# Mutations in a nanobody against archaeal 50S ribosomal protein L18e

Target, L18e: MKDSFATAVTEELQRAGRGKDAKFLGNISRLMSKPRKNLASVNLAKLDRITKKGEVVVVPGKLLGTGLLAHKLEIYSFGASKAAVEGVEKAGGSISPILELVKKHPKGTGVRIIK

Starting nanobody, numbered sequentially along the chain: QVQLQESGGGLVQPGGSLRLSCAASGSISGINVTGWYRQTPGNQRELVATIAGEFPGKYADSLKGRFTISRENAENTVYLQMNSLKPEDTAIYYCKYEIQHFVVPDPDYWGQGTQVTVSS

Co-folded model of the target and the binder:
Amino acid sequence: MKDSFATAVTEELQRAGRGKDAKFLGNISRLMSKPRKNLASVNLAKLDRITKKGEVVVVPGKLLGTGLLAHKLEIYSFGASKAAVEGVEKAGGSISPILELVKKHPKGTGVRIIK
Amino acid sequence: QVQLQESGGGLVQPGGSLRLSCAASGSISGINVTGWYRQTPGNQRELVATIAGEFPGKYADSLKGRFTISRENAENTVYLQMNSLKPEDTAIYYCKYEIQHFVVPDPDYWGQGTQVTVSS
């Protein structure tokens, strides 16, 4: 749909990716240009298993609340279930819309993409 | 150019419910954060709720549990369901539509406001 949220976010990432660090943001934009059925869905159990305390993580898709996250993460995604948000915050971390990534981590240094 | 049309305000008794709507039209691609704010005479506008993307809504702490923000993407409409209304909820409610600030320079878009009055 021409006015879908995912389309709008992808367009903003493409605009942001025209800057000095276009490679990182361009990669995120490309991942989000995939059909909605191919966008990432990542649950808390997976995040807990493959990440360490204090990491900065991008999920190019939606975070789901299945499982337990037992350490602090700084997460950016297109969306999250309520259970996922609660699980992240309970672990002392944060989850924000993916476009906030441009403000806080424009170069992508140390940022992991998890799908 | 984004135009916002608010509706759903009115007079309601304490304990009642109202559903506010904010319909966005015009050149609305690229805008993903919508919020409701309210203002009483002599005070600044205060945040009520926001919704971004496919995230759950966020709410001012004092209002959590009574108000629900939701989005209908097909209609570009955001709703504020207000339950268990109290006289202190009486205010003009404004819809605000935001672009991600540091990606694209923009003015924020505001609706004209809709009056909600809660009185016995």

Everything said here about structure and binding comes from computed predictions rather than measurements.

Mutant 1. The mutations E54R and F55S, in CDR2, reduced predicted binding. E54 had formed a salt bridge with target R36 and backbone hydrogen bonds with target F78 and A80, while F55 lay against target residues 77–80 and 95–97. The mutant could not be placed reliably. Charge repulsion from R36, loss of the aromatic ring, or both may have been responsible.

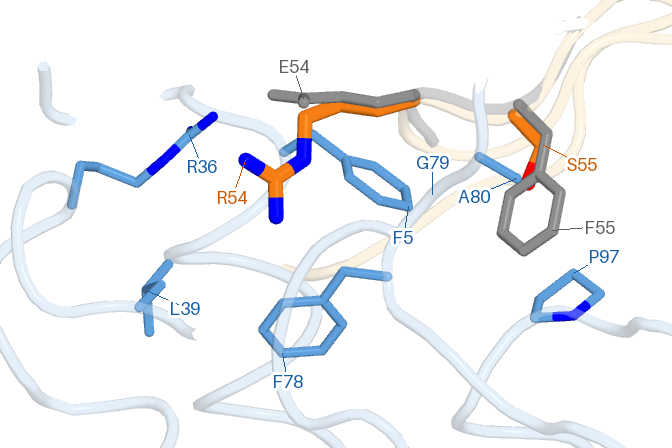
E54R and F55S on the earlier pose near target R36, F78 and P97, with old side chains gray, new ones orange and target residues blue. Dashes in these pictures mark polar contacts in a single prediction; some don't hold up in repeat predictions, and the text doesn't count them.

Mutant 2. S29P with F102W was predicted to be deleterious. S29 in CDR1 had only grazed target E11, whereas F102 in CDR3 rested on target V102 and K103. No dependable pose emerged. Proline may have constrained its loop, or tryptophan may have been too bulky.

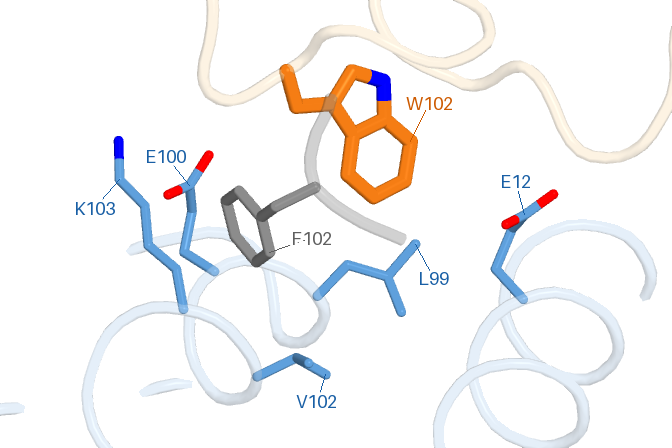
F102W on the earlier pose, near target L99, V102 and K103.

Mutant 3. Pairing P56W with F102W also reduced predicted binding. P56 in CDR2 had contacted target K82 and V85, and the mutant's placement was again uncertain. The recurrence of W102 cast suspicion on it, although exchanging a compact, rigid proline could have been costly in itself.

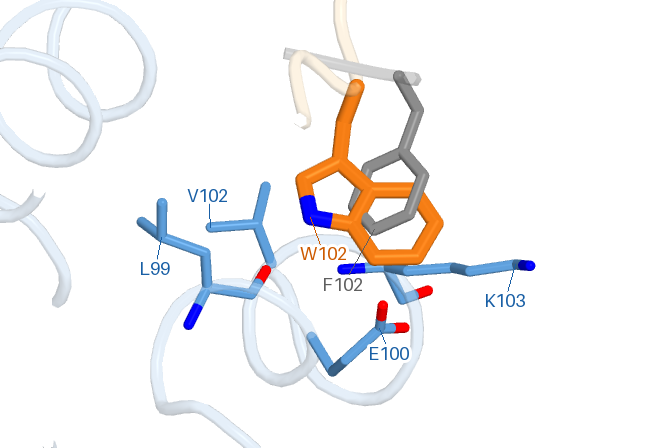
F102W on the earlier pose, beside target E100, V102 and K103.

Mutant 4. G53T and E54N, in CDR2, improved predicted binding, and this mutant became the working design. G53 had scarcely reached target F5 and F78, but T53 and N54 both lay against F5. N54 kept the backbone hydrogen bond to target A80, though the bond to F78 and the R36 salt bridge were lost. The pose shifted, bringing binder I31 onto target F5, A8 and V9 and taking binder F102 off target K103. The added nonpolar contact probably outweighed these losses.

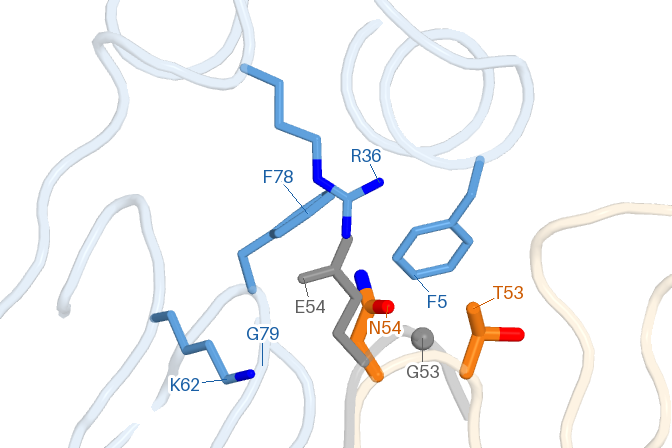
G53T and E54N near target F5, R36 and F78.

Mutant 5. K58R with F102A was predicted to be beneficial, and both were carried forward. K58 in CDR2 had made only marginal contact with target I95; arginine, with its broader charged group, hydrogen-bonded to that residue's backbone and formed a salt bridge with target E89. F102 had been touching target E12, A16, L99 and V102. Alanine retained E12 and V102 and added a backbone hydrogen bond to E12, perhaps by letting the loop settle closer. Binder V103 reached target A16 and binder D106 paired with target K103, while binder Q100 lost a hydrogen bond to target E100.

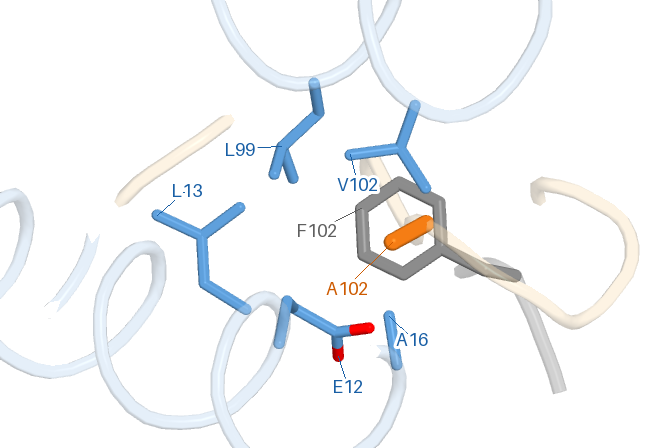
F102A among target E12, A16, L99 and V102.

Mutant 6. With S29G and F55L, predicted binding was greatly reduced. The nanobody adopted a different pose, in which L55 met target A8 and E11, far from the patch that F55 had covered. G29 lost serine's slight contact with target A8. Leucine probably could not stand in for the flat ring, though glycine may also have loosened CDR1.

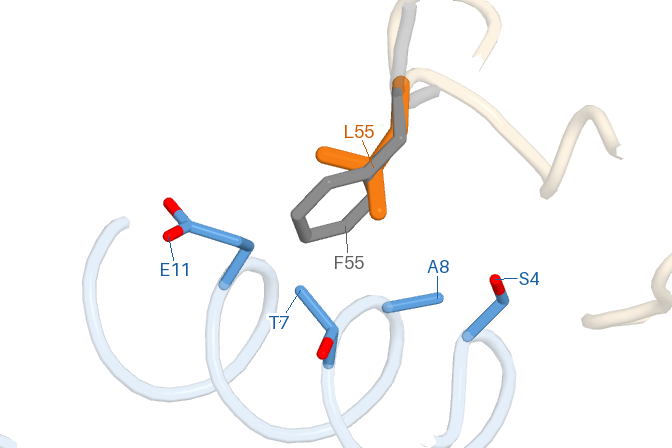
F55L near target A8 and E11, with the old binder laid onto the new pose.

Mutant 7. I31F and H101N were predicted to be harmful. In CDR1, I31 had fitted against target F5, A8, V9 and L99; phenylalanine exchanged A8 for P97. In CDR3, N101 still touched target E12 but lacked the hydrogen bond that histidine had made. The missing bond or a poorer nonpolar fit could explain the result.

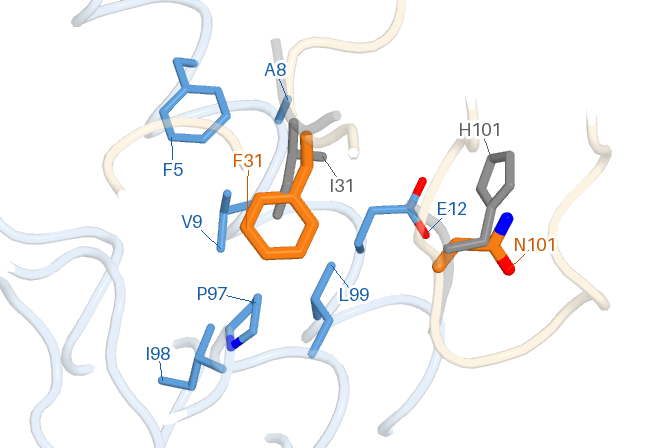
I31F and H101N near target F5, A8, E12 and P97.

Mutant 8. N54D with V103T was predicted to be strongly deleterious. N54 had contacted target F5 and A80, and V103 had leaned on target R15 and A16. No trustworthy pose remained. Both mutations raised polarity at packing sites, but charge alone was an incomplete explanation, since the starting design had accommodated glutamate at 54.

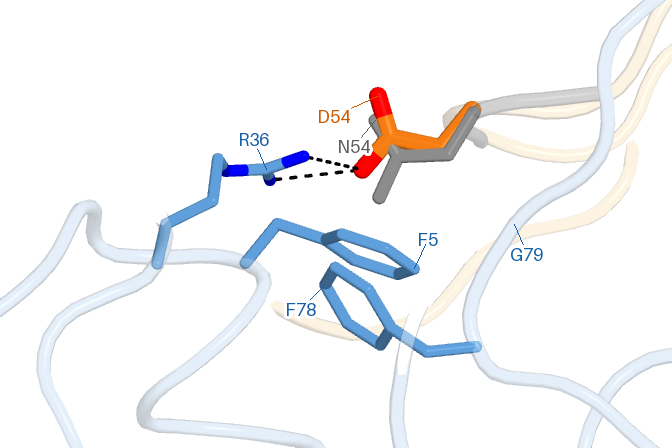
N54D near target F5, R36 and F78.

Mutant 9. Predicted binding was sharply reduced by T53I and F55H. T53 had rested against target F5, and F55 against target residues 78–80 and 95–97. The complex could not be modelled with confidence. Isoleucine may have crowded F5, or the smaller, more polar histidine ring may have suited phenylalanine's site poorly.

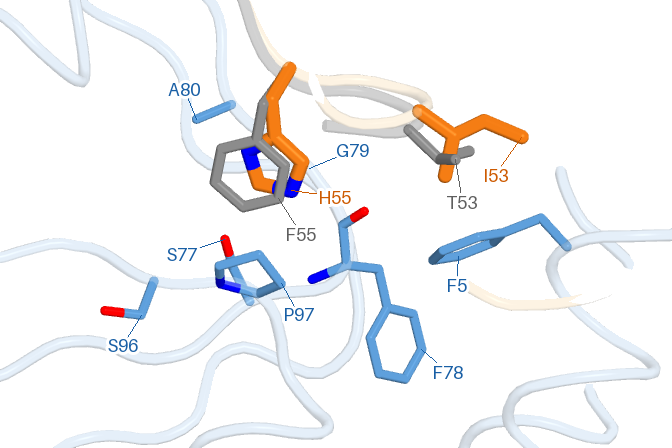
T53I and F55H on the earlier pose, near target F5, F78 and P97.

Mutant 10. N54V and D106Q were predicted to be very harmful, and no reliable pose was found. Valine, branched next to the backbone, may have disturbed the loop shape that let N54 bond to target A80. Glutamine removed the charge of D106, in CDR3, which had attracted target K103 but also lay close to the like charge of target E100.

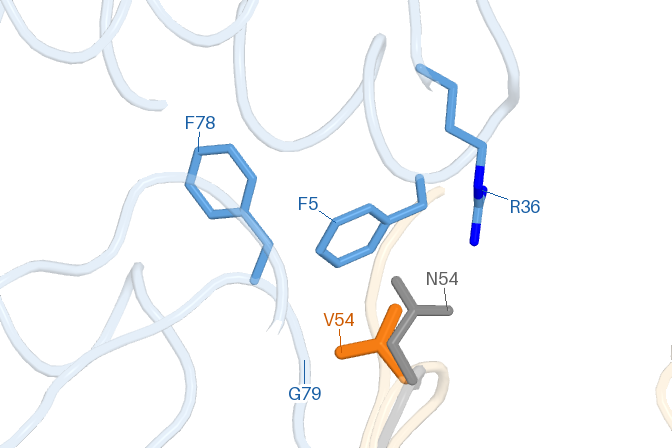
N54V on the earlier pose, near target F5, F78 and G79.

Mutant 11. R58Y with A102V greatly reduced predicted binding, leaving the nanobody's position unresolved. Tyrosine could not reproduce arginine's salt bridge with target E89, and valine added bulk where A102 had approached target E12 and V102. Either could have been decisive.

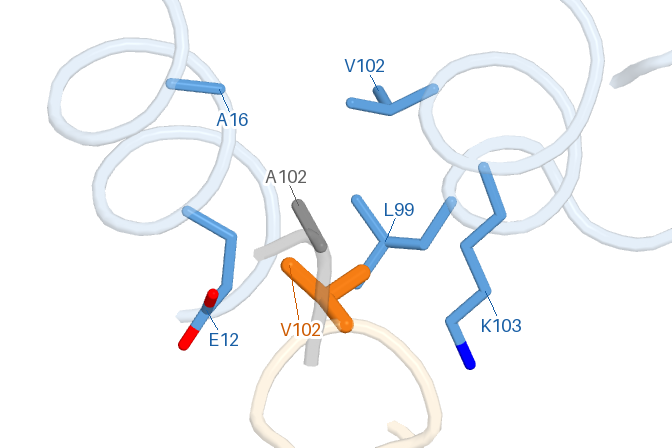
A102V on the earlier pose, near target E12, A16 and V102.

Mutant 12. I31W and D106E were predicted to be deleterious. W31 touched only target P97, abandoning the four residues that isoleucine had reached, which suggested that it was too large. E106 kept the negative charge but lost the salt bridge to target K103. Binder N54 also left target F5, and binder H101 and A102 lost, respectively, packing and a backbone hydrogen bond with target E12.

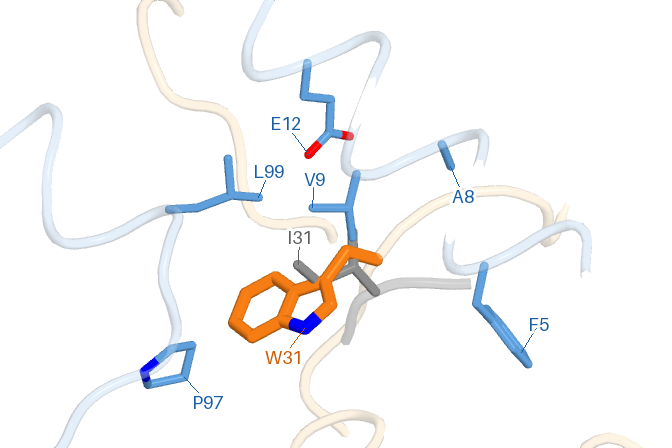
I31W near target F5, V9, P97 and L99.

Mutant 13. For R58L with A102I, predicted binding was much reduced, and no convincing pose was obtained. Leucine offered neither the charge for target E89 nor a side-chain hydrogen bond to target I95, and isoleucine may have crowded target E12. As in mutant 11, the two effects could not be separated.

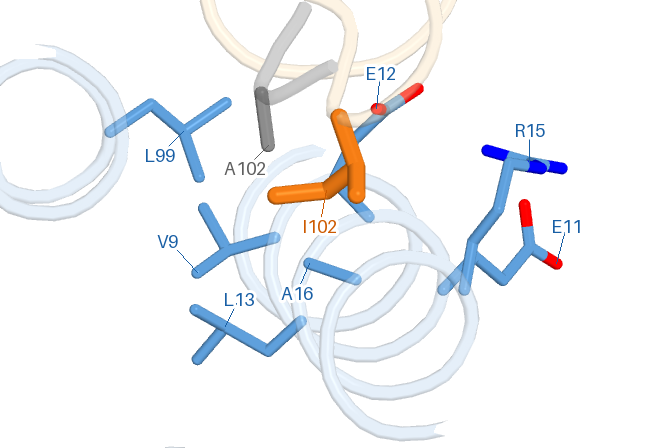
A102I on the earlier pose, near target E12, A16 and L99.

Mutant 14. N54D and A102F were predicted to be highly deleterious. The placement was uncertain, so the contacts of N54 with target F5 and A80, and of A102 with target E12, could not be followed. Phenylalanine at 102 had been compatible with a defined pose earlier, which pointed tentatively to aspartate, shared with mutant 8.

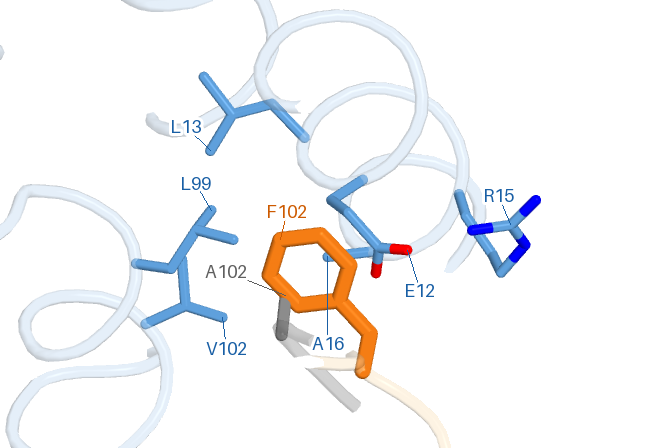
A102F on the earlier pose, near target E12, L99 and V102.

Mutant 15. Q100L and D106N, in CDR3, were predicted to be helpful, giving a new working design. Q100 had merely brushed target E12, L99 and E100, whereas leucine settled against target P97 and L99, a nonpolar surface suited to it. N106 gave up the salt bridge with target K103 but escaped the like charge of target E100. Binder V103 and V104 gained backbone hydrogen bonds to K103. Binder N54 moved from target F5 to F78, and binder I31 lost target A8.

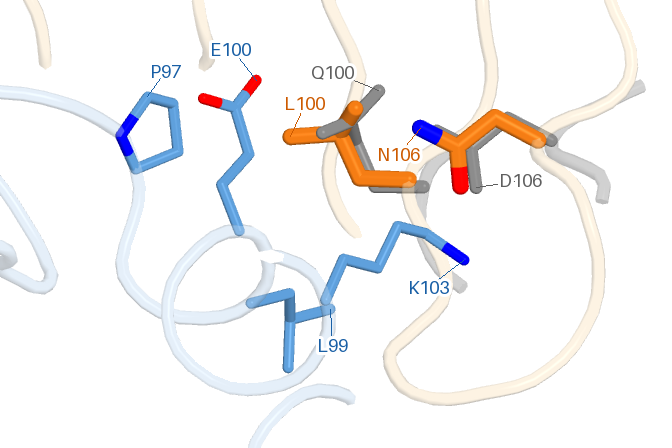
Q100L and D106N near target P97, L99, E100 and K103.

Mutant 16. F55H with A102L severely reduced predicted binding. The nanobody took another pose, with H55 touching and hydrogen-bonding to target A8 and E11. L102 left target E12 and V102 for much of the patch formerly held by F55, including target A80 and P97. This suggested that the patch preferred a hydrophobic occupant to histidine.

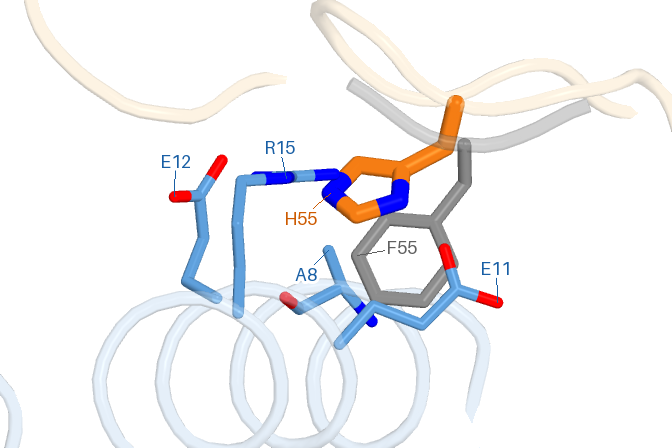
F55H near target A8 and E11, with the old binder laid onto the new pose.

Mutant 15 was the best design overall. It carried G53T, E54N, K58R, Q100L, F102A and D106N, had a confidently modelled interface, and was predicted to bind far better than the starting nanobody.

Final sequence: QVQLQESGGGLVQPGGSLRLSCAASGSISGINVTGWYRQTPGNQRELVATIATNFPGRYADSLKGRFTISRENAENTVYLQMNSLKPEDTAIYYCKYEILHAVVPNPDYWGQGTQVTVSS

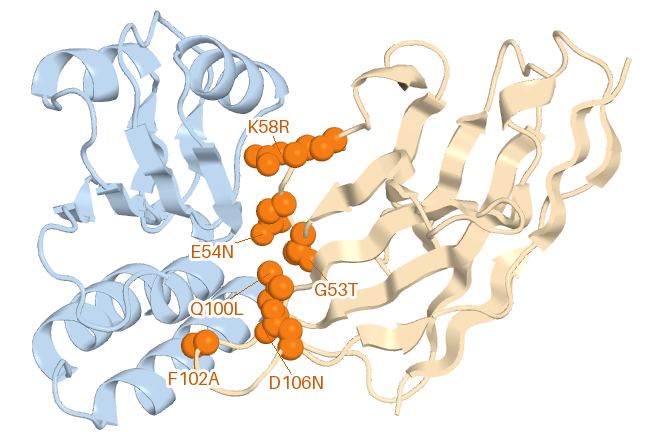
The final complex, with the target pale blue, the nanobody pale orange and the mutated side chains as orange spheres.

The predictions favored a binder that covered the target's nonpolar surface with closely fitting side chains. In CDR2, this meant F55 on target residues 77–80 and 95–97, flanked by a small T53 at target F5, a neutral N54 bonded through its backbone to target A80, and a compact P56 at target K82 and V85. Positively charged R58 complemented target E89. Aliphatic I31 and L100 covered target F5, V9, P97 and L99 between them. In CDR3, H101 and a small A102 hydrogen-bonded to target E12, V103 met target A16, and the loop backbone engaged target K103, with neutral N106 nearby.

The predictions disfavored replacing F55, aromatic residues at 31, aspartate or valine at 54, uncharged residues at 58 and enlarging A102. Because mutations always came in pairs, each single-position preference remained an inference.